Nanobody design against an actinomycete RelE/ParE family toxin: a trial-by-trial review

The target is a type II toxin-antitoxin system RelE/ParE family toxin from Actinomycetes, and the binder is a nanobody.

Target sequence: MADVRFDSEPYVVYTELEKRVSSDLLAGIDDALDLLEEDPGDARVRRRSFRDGLWGIPVRDRIDDWLIVWEFHDTMPDAVVIRYLGTDPFA

Starting nanobody, numbered sequentially along the chain: EVQLVESGGGLVQPGGSLRLSCAASGFTFSDHVMSWVRQAPGKGLEWVSYIFGKSGRSNYADSVKGRFTISRDNSKNTLYLQMNSLRAEDTASYYCARNSDDGKGFDVWGQGTLVTVSS

Here is the predicted structure of the unmutated complex.
Amino acid sequence: MADVRFDSEPYVVYTELEKRVSSDLLAGIDDALDLLEEDPGDARVRRRSFRDGLWGIPVRDRIDDWLIVWEFHDTMPDAVVIRYLGTDPFA
Amino acid sequence: EVQLVESGGGLVQPGGSLRLSCAASGFTFSDHVMSWVRQAPGKGLEWVSYIFGKSGRSNYADSVKGRFTISRDNSKNTLYLQMNSLRAEDTASYYCARNSDDGKGFDVWGQGTLVTVSS
Repeated sequence: MADVRFDSEPYVVYTELEKRVSSDLLAGIDDALDLLEEDPGDARVRRRSFRDGLWGIPVRDRIDDWLIVWEFHDTMPDAVVIRYLGTDPFA
Repeated sequence: EVQLVESGGGLVQPGGSLRLSCAASGFTFSDHVMSWVRQAPGKGLEWVSYIFGKSGRSNYADSVKGRFTISRDNSKNTLYLQMNSLRAEDTASYYCARNSDDGKGFDVWGQGTLVTVSS
């Protein structure tokens, strides 16, 4: 299992989502993060590729689709880092 | 007044267990990421673990992973640290801390509770 860590910007976005009333979006994000924790090699967490080792997970929302972008940590082999969490800029 | 008050520290033998508690007051507890941070005698601060306000997602320092469990009860405004398989190197003052909103530090600290692991 991998440790999922957040960059500062995705951290803020995630905590802001938690402060709001629970939603299908947050549940979808949590499901995606759970898969990423279980196995970063799973095809479902590697739905998009942006550059060597930078992966994207689309998350559906009613209004705007969202995207999680992650990569393996530089120096911690069992850690992954969420680099982006927000509306999908490619949709 | 924003306060964090730790309790549950004490003397324990190697291989033993302790559960630390941290009572929070003066702020909306469930809105904040909370951490445990420790300081061994004569050493600097070492982050131990954090937990998100509502989702319960948590992360651990490698030194405690698999042995310590962070949890919270938002209905009681209380943060917990279950410490199992304790080792001498876990001897430290343990602090409850509220993570800053930007995720870069801690903006509220408790006074600490001492854990001594010794035979």

Every structure and every binding outcome described here came from calculation; none was measured in a laboratory.

The first trial made the mutation Ser55Lys in CDR2 of the nanobody. It ranked better than the starting design and became the parent sequence. Ser55 had used its side chain to hydrogen-bond with the target's Tyr14 and Glu18, and it also lay against Tyr14. Lys55 gave up those contacts, rested against the target's Asp30 and formed a salt bridge with Asp34. The backbone hydrogen bond from position 55 to Glu18 was kept. The likely reason for the predicted gain is charge: a positive side chain suits a patch of the target that carries several acids.

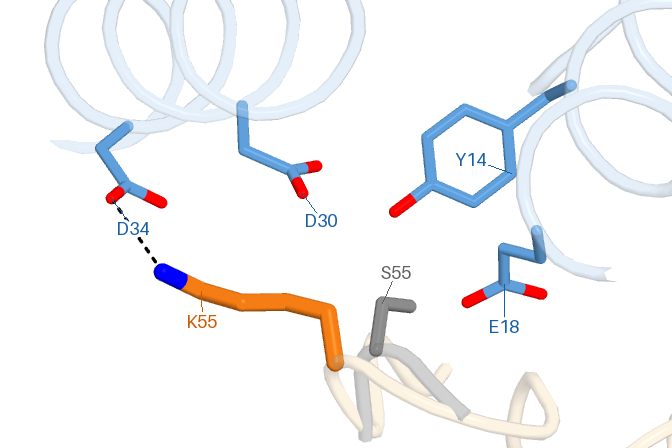
Ser55Lys in close-up, with the old side chain gray, the new one orange and the target's Tyr14, Glu18, Asp30 and Asp34 blue. Throughout, dashed lines are the polar contacts of just the one model drawn; the discussion ignores those that don't recur across predictions.

The second trial tested Ser100Thr in CDR3. The calculation put it level with the parent sequence, which was therefore kept. Both side chains sat at the margin of the interface, only just within reach of the target's Tyr11. Threonine keeps serine's hydroxyl and adds one methyl group, so a small change at a marginal position probably had little to act on.

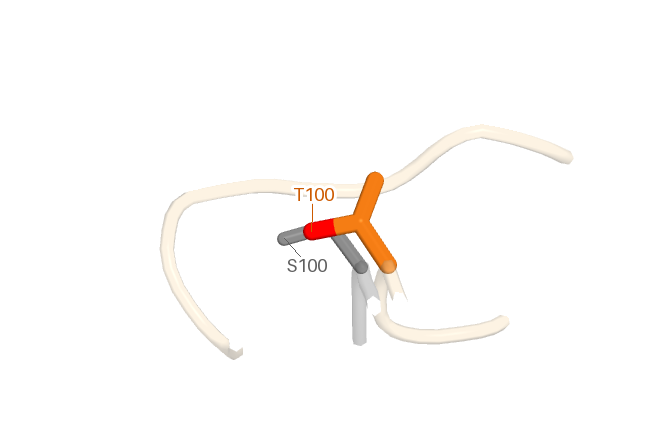
Ser100Thr in close-up, with no target residue close enough to be drawn.

The third trial placed a large aromatic ring in CDR3 through Asn99Phe. It was strongly disfavored by the calculation, and the parent sequence stayed in place. The contacts alone would not have suggested this. Asn99 had only grazed the target's Tyr11, whereas Phe99 lay firmly against it. The binder's Trp47 also gained contact with the target's Arg5, and the backbone of Ser100 gained a hydrogen bond to Tyr11. The one listed loss was the backbone hydrogen bond from Gly53 to Glu18. The bulky ring may have disturbed the fit elsewhere, but that loss is only a hint, and the size of the predicted penalty remains largely unexplained.

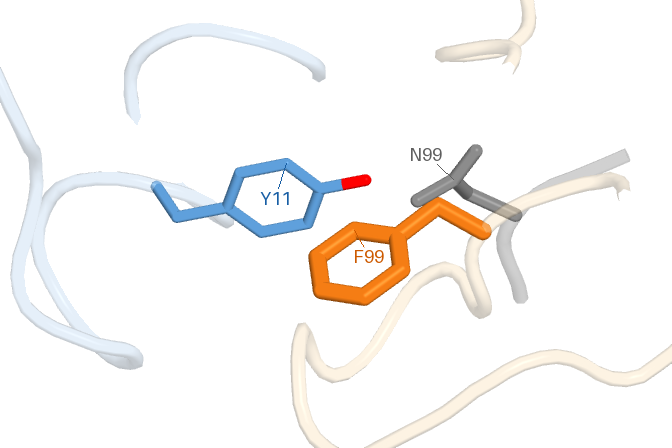
Asn99Phe in close-up, with the target's Tyr11.

The fourth trial was Phe52Leu in CDR2. Binding was predicted to weaken greatly, and the mutation was not carried forward. In the parent sequence, Phe52 lay against the target's Phe6, Tyr11, Tyr14, Thr15 and Glu18, a broad and mostly aromatic surface. The model could not place the leucine variant reliably, so its new contacts cannot be described. Leucine is also hydrophobic but is smaller and has no ring, which suggests that greasiness alone is not enough here.

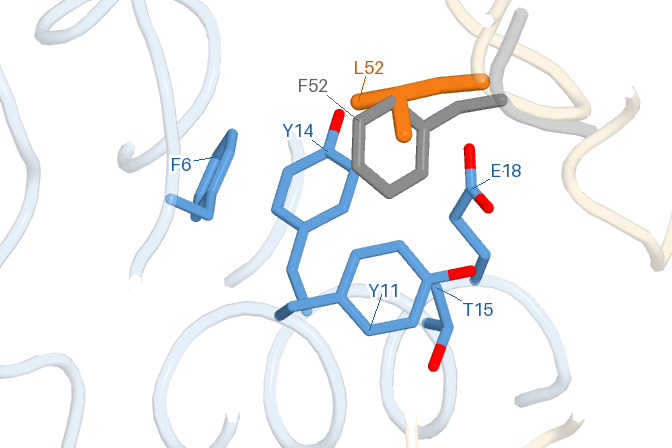
Phe52Leu in close-up, with the target's Phe6, Tyr11, Tyr14, Thr15 and Glu18.

The fifth trial returned to position 55 with Lys55Arg. It ranked worse, and lysine was retained. Arg55 kept the positive charge and the backbone hydrogen bond to Glu18, but its salt bridge was with Asp30 instead of Asp34. It also spread over the target's Tyr14, Leu26 and Asp30. Since the charge was unchanged, the predicted loss probably reflects the larger arginine head group fitting this spot less well.

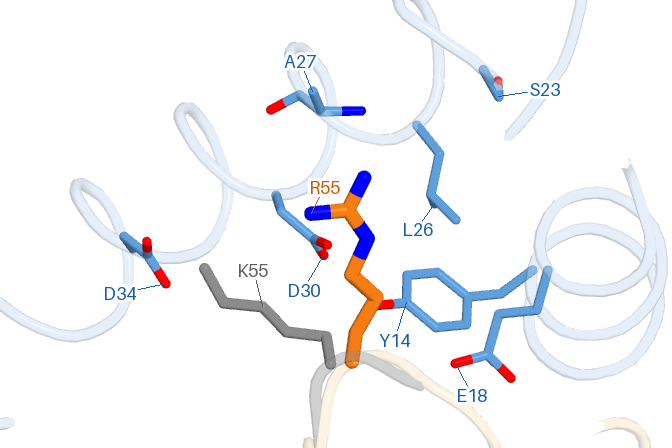
Lys55Arg in close-up, with the target's Tyr14, Glu18, Ser23, Leu26, Ala27, Asp30 and Asp34.

The sixth trial combined three mutations: Asn59Leu in CDR2, with Lys104Glu and Phe106Tyr in CDR3. Together they ranked better and became the new parent sequence. The side chain of Asn59 had hydrogen-bonded to the backbone of the target's Val4; Leu59 instead lay across Asp3, Val4 and Arg5. Lys104 had made no steady contact, while Glu104 hydrogen-bonded to the target's Ser8. Position 106 had no steady contact before or after. The binder's Tyr60 lost its backbone hydrogen bond to Arg5. Added hydrophobic contact and the new polar contact could both have helped, but the trial does not show how the predicted gain divides among the three mutations.

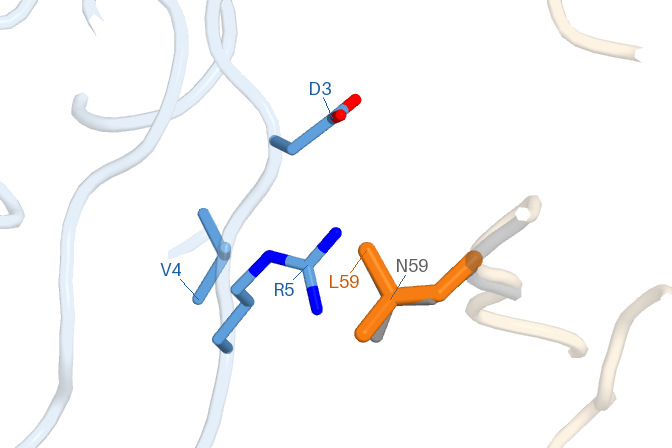
Asn59Leu in close-up, with the target's Asp3, Val4 and Arg5.

The seventh trial, Lys55Asn, removed the charge at position 55. The calculation ranked it far worse, so Lys55 remained. Asn55 was not short of contacts: its side chain hydrogen-bonded to the target's Tyr14 and Asp30, it rested against Asp30, and its backbone still bonded to Glu18. What it lacked was the salt bridge with Asp34. A neutral side chain probably cannot replace the attraction between lysine and this acidic patch.

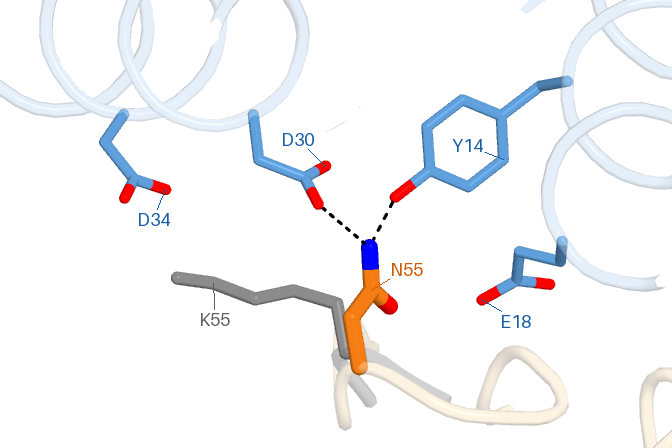
Lys55Asn in close-up, with the target's Tyr14, Glu18, Asp30 and Asp34.

The eighth trial put a polar residue at the aromatic CDR2 position, Phe52Asn. It brought a large predicted loss, and the parent sequence was unchanged. Phe52 had been lying against the target's Phe6, Tyr11, Tyr14 and Thr15. Again the model gave no reliable placement for the variant. Asparagine is small and polar, so it is poorly suited to cover that largely hydrophobic surface.

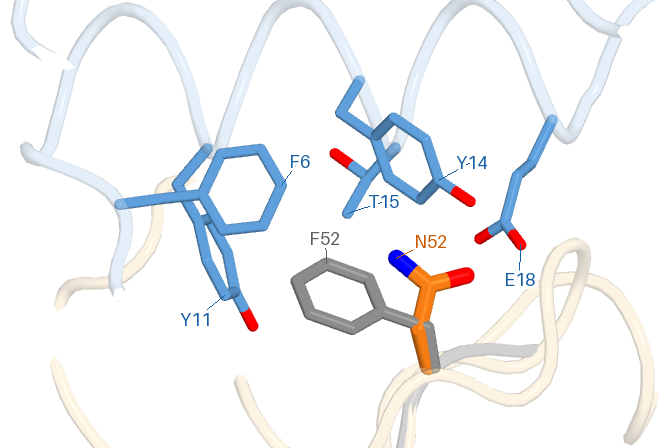
Phe52Asn in close-up, with the variant laid onto the earlier design's pose beside the target's Phe6, Tyr11, Tyr14, Thr15 and Glu18.

The ninth trial was Val33Ser in CDR1. It was predicted to weaken binding greatly and was set aside. Val33 had rested against the target's Tyr11; Ser33 made a hydrogen bond to that tyrosine instead. Two other contacts disappeared: the backbone bond from Lys55 to Glu18 and the side-chain bond from Arg57 to Tyr14. The likely reason is that one polar contact did not make up for the lost hydrophobic one.

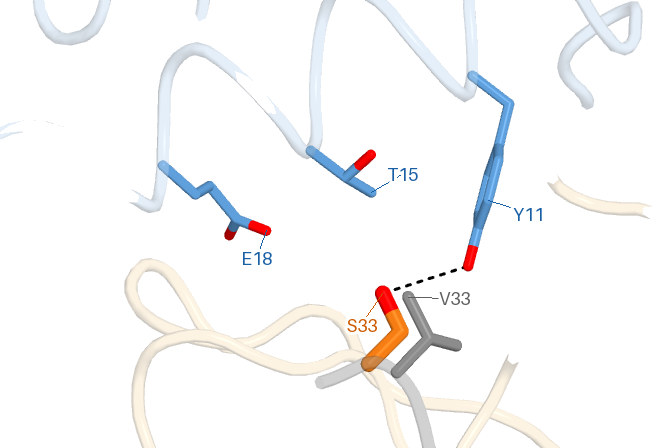
Val33Ser in close-up, with the target's Tyr11, Thr15 and Glu18.

The tenth trial changed three positions at once: Val33Pro in CDR1, Arg57Lys in CDR2 and Asp102Glu in CDR3. The combination ranked far worse, and none of it was kept. In the parent sequence, Val33 lay against Tyr11, while Asp102 came only marginally near Val12. Arg57 was much busier, with salt bridges to the target's Asp30, Asp34 and Glu37, side-chain hydrogen bonds to Tyr14 and the backbone of Asp30, and contact with Tyr14 and Leu33. The variant could not be placed reliably. Disturbing Val33 or Arg57 could plausibly be costly, but this trial cannot say which mutation did the damage.

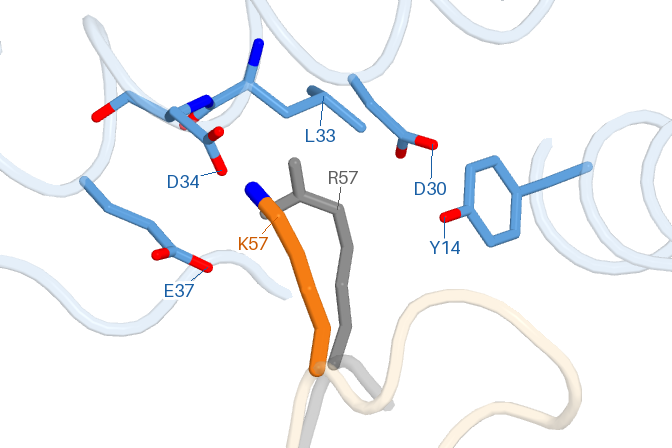
Arg57Lys in close-up, with the variant laid onto the earlier design's pose beside the target's Tyr14, Asp30, Leu33, Asp34 and Glu37.

The eleventh trial trimmed the side chain at position 59 with Leu59Val. It was disfavored by the calculation, and leucine stayed. Val59 still reached the target's Arg5 but no longer lay against Asp3 or Val4. The binder's Tyr60 regained its backbone hydrogen bond to Arg5, evidently without making up the difference. Valine is shorter than leucine, which probably explains the reduced coverage.

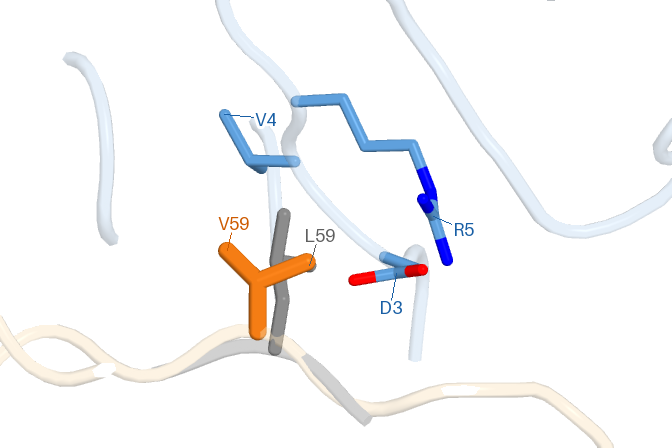
Leu59Val in close-up, with the target's Asp3, Val4 and Arg5.

The twelfth trial tested Arg57Tyr alone. The result was a large predicted loss, and Arg57 was retained. This mutation removed the positive charge that had paired with the target's Asp30, Asp34 and Glu37. The model did not settle on a dependable position for the variant, so no replacement contacts can be cited. Tyrosine offers a ring and a hydroxyl but no positive charge, a likely handicap opposite three acids.

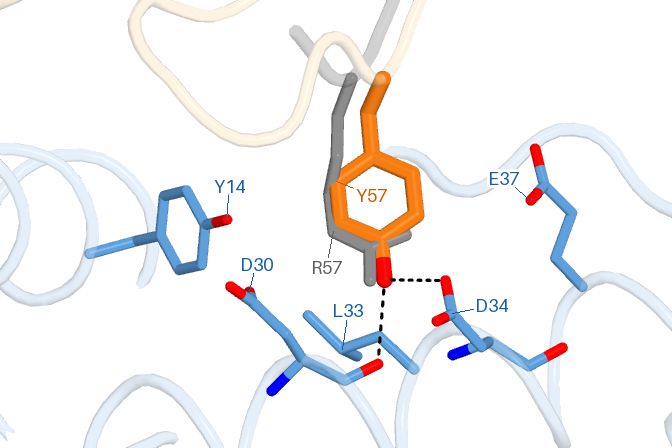
Arg57Tyr in close-up, with the target's Tyr14, Asp30, Leu33, Asp34 and Glu37.

The thirteenth trial was Tyr50Lys in CDR2. It ranked worse and was not adopted. Both side chains came only slightly near the target's Tyr11, so direct contact says little. Leu59, however, lost its contact with Arg5. Replacing an aromatic residue with a charged one may have disturbed the neighboring surface, though the evidence is thin.

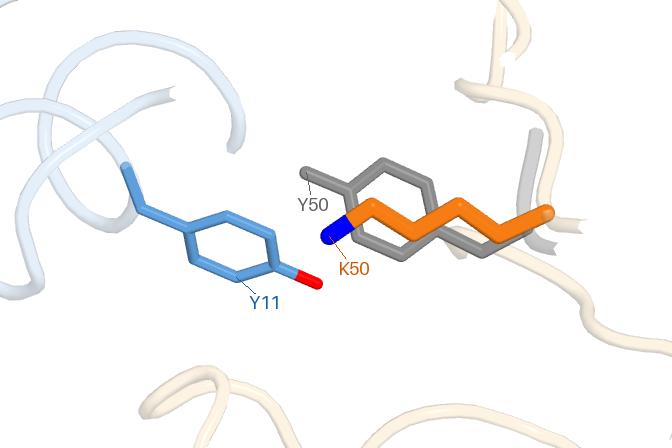
Tyr50Lys in close-up, with the target's Tyr11.

The fourteenth trial made the mutation Asp31Trp in CDR1. It was favored by the calculation and became the new parent sequence. Both Asp31 and Trp31 lay against the target's Lys19, so the partner did not change. In addition, the side chain of the binder's Lys54 gained a hydrogen bond to the backbone of Arg20. Tryptophan's broad aromatic surface probably covers the long lysine side chain better than the small aspartate did.

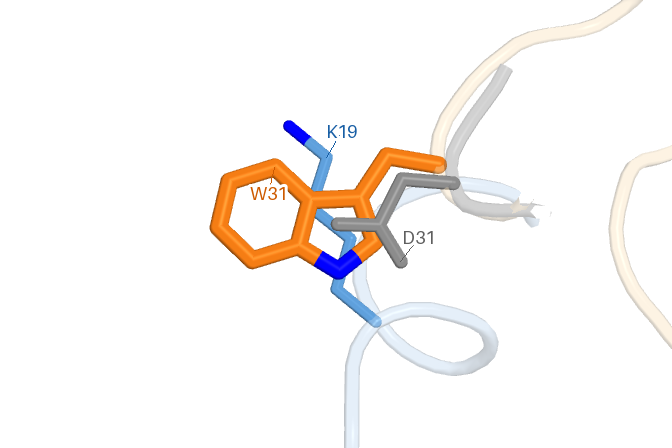
Asp31Trp in close-up, with the target's Lys19.

The fifteenth trial repeated Leu59Val, now in the parent sequence carrying Trp31. It again ranked worse, and Leu59 was kept. Val59 held its contact with the target's Arg5 but lost the one with Asp3. Elsewhere, Tyr50 came to rest against Tyr11, Tyr60 formed a backbone hydrogen bond to Arg5, and Asp101 formed a salt bridge with Lys19. Phe52 lost contact with Glu18, while the binder's Asp62 no longer sat close to the like-charged Asp3. Several of these changes look helpful, so the contact list does not fully explain the result; the shorter side chain's poorer coverage remains the simplest inference.

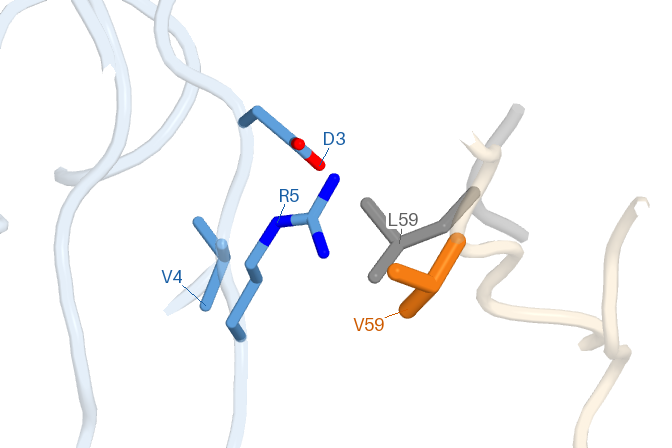
Leu59Val in close-up in the parent sequence carrying Trp31, with the target's Asp3, Val4 and Arg5.

The sixteenth trial restored the original residue at position 55 through Lys55Ser. Binding was predicted to weaken, and lysine stayed. Ser55 recovered its side-chain hydrogen bonds to the target's Tyr14 and Glu18 and its contact with Tyr14, but the salt bridge with Asp34 was gone. Lys54 also lost its bond to the backbone of Arg20, and Arg57 its contact with Tyr14. As with asparagine, the missing positive charge is the likely reason.

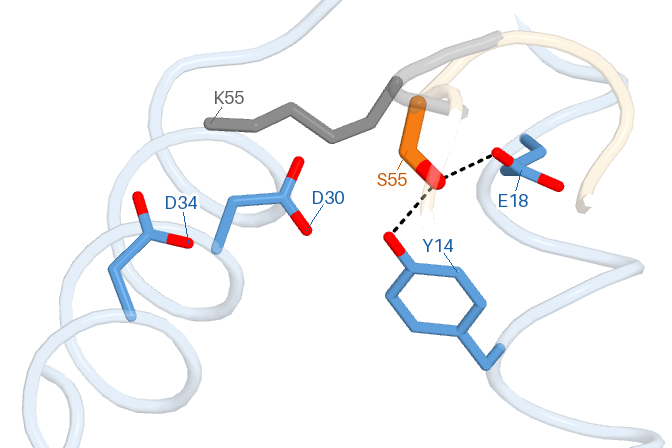
Lys55Ser in close-up, with the target's Tyr14, Glu18, Asp30 and Asp34.

The seventeenth trial was Asp102Ile in CDR3. It ranked worse, leaving the parent sequence as it was. Asp102 had been only marginally near the target's Ser8, Tyr11 and Val12, and Ile102 was no more engaged. The clearest change was nearby, where Glu104 lost its hydrogen bond to Ser8. The greasy side chain may have disturbed this polar part of the loop, but that is a tentative reading.

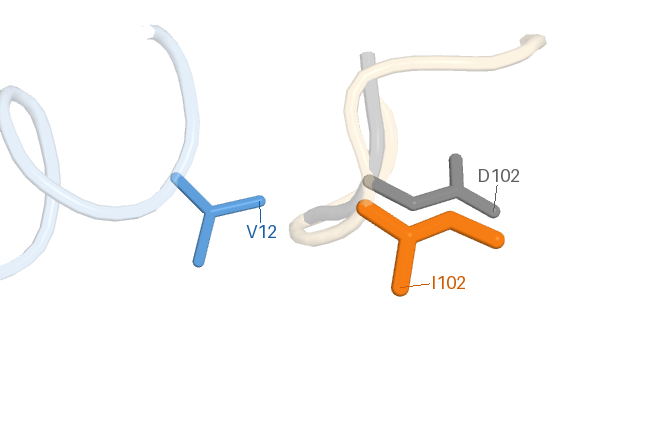
Asp102Ile in close-up, with the target's Val12.

The best design was therefore the parent sequence from the fourteenth trial, carrying Asp31Trp, Ser55Lys, Asn59Leu, Lys104Glu and Phe106Tyr. The calculation ranked it far better than the starting nanobody.

Best design: EVQLVESGGGLVQPGGSLRLSCAASGFTFSWHVMSWVRQAPGKGLEWVSYIFGKKGRSLYADSVKGRFTISRDNSKNTLYLQMNSLRAEDTASYYCARNSDDGEGYDVWGQGTLVTVSS

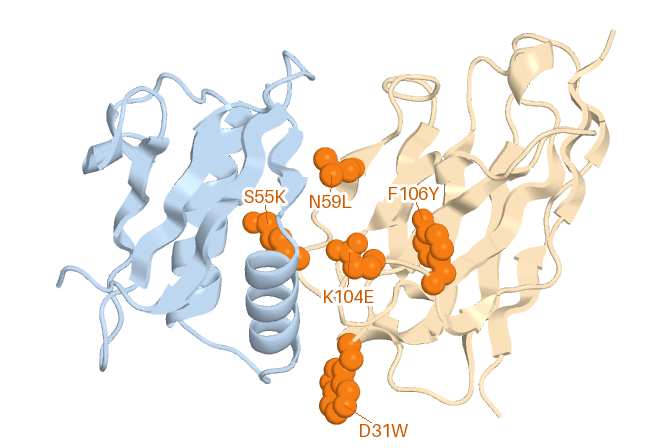
The whole complex, with the target pale blue, the nanobody pale orange and the side chains that differ from the start shown as orange spheres.

For this target, the predictions favor a binder whose CDR2 carries most of the interface. Position 52 calls for a large aromatic side chain against the target's Phe6, Tyr11, Tyr14 and Thr15; leucine and asparagine both ranked far worse. Position 55 favors lysine facing Asp30 and Asp34, ahead of arginine, serine and asparagine. Position 57 favors arginine for the same acidic region: tyrosine alone was strongly disfavored, while lysine was tried only alongside other mutations. At position 59, leucine ranked above valine twice, but its advantage over asparagine was never tested separately. In CDR1, position 33 favors a small hydrophobic residue such as valine against Tyr11, and position 31 favors tryptophan over aspartate against Lys19. In CDR3, Glu104 offers a plausible contact with Ser8, though its own contribution is unproven. The predictions advise against a bulky ring at position 99, isoleucine at 102 or lysine at 50, and against judging a mutation by its new contacts alone.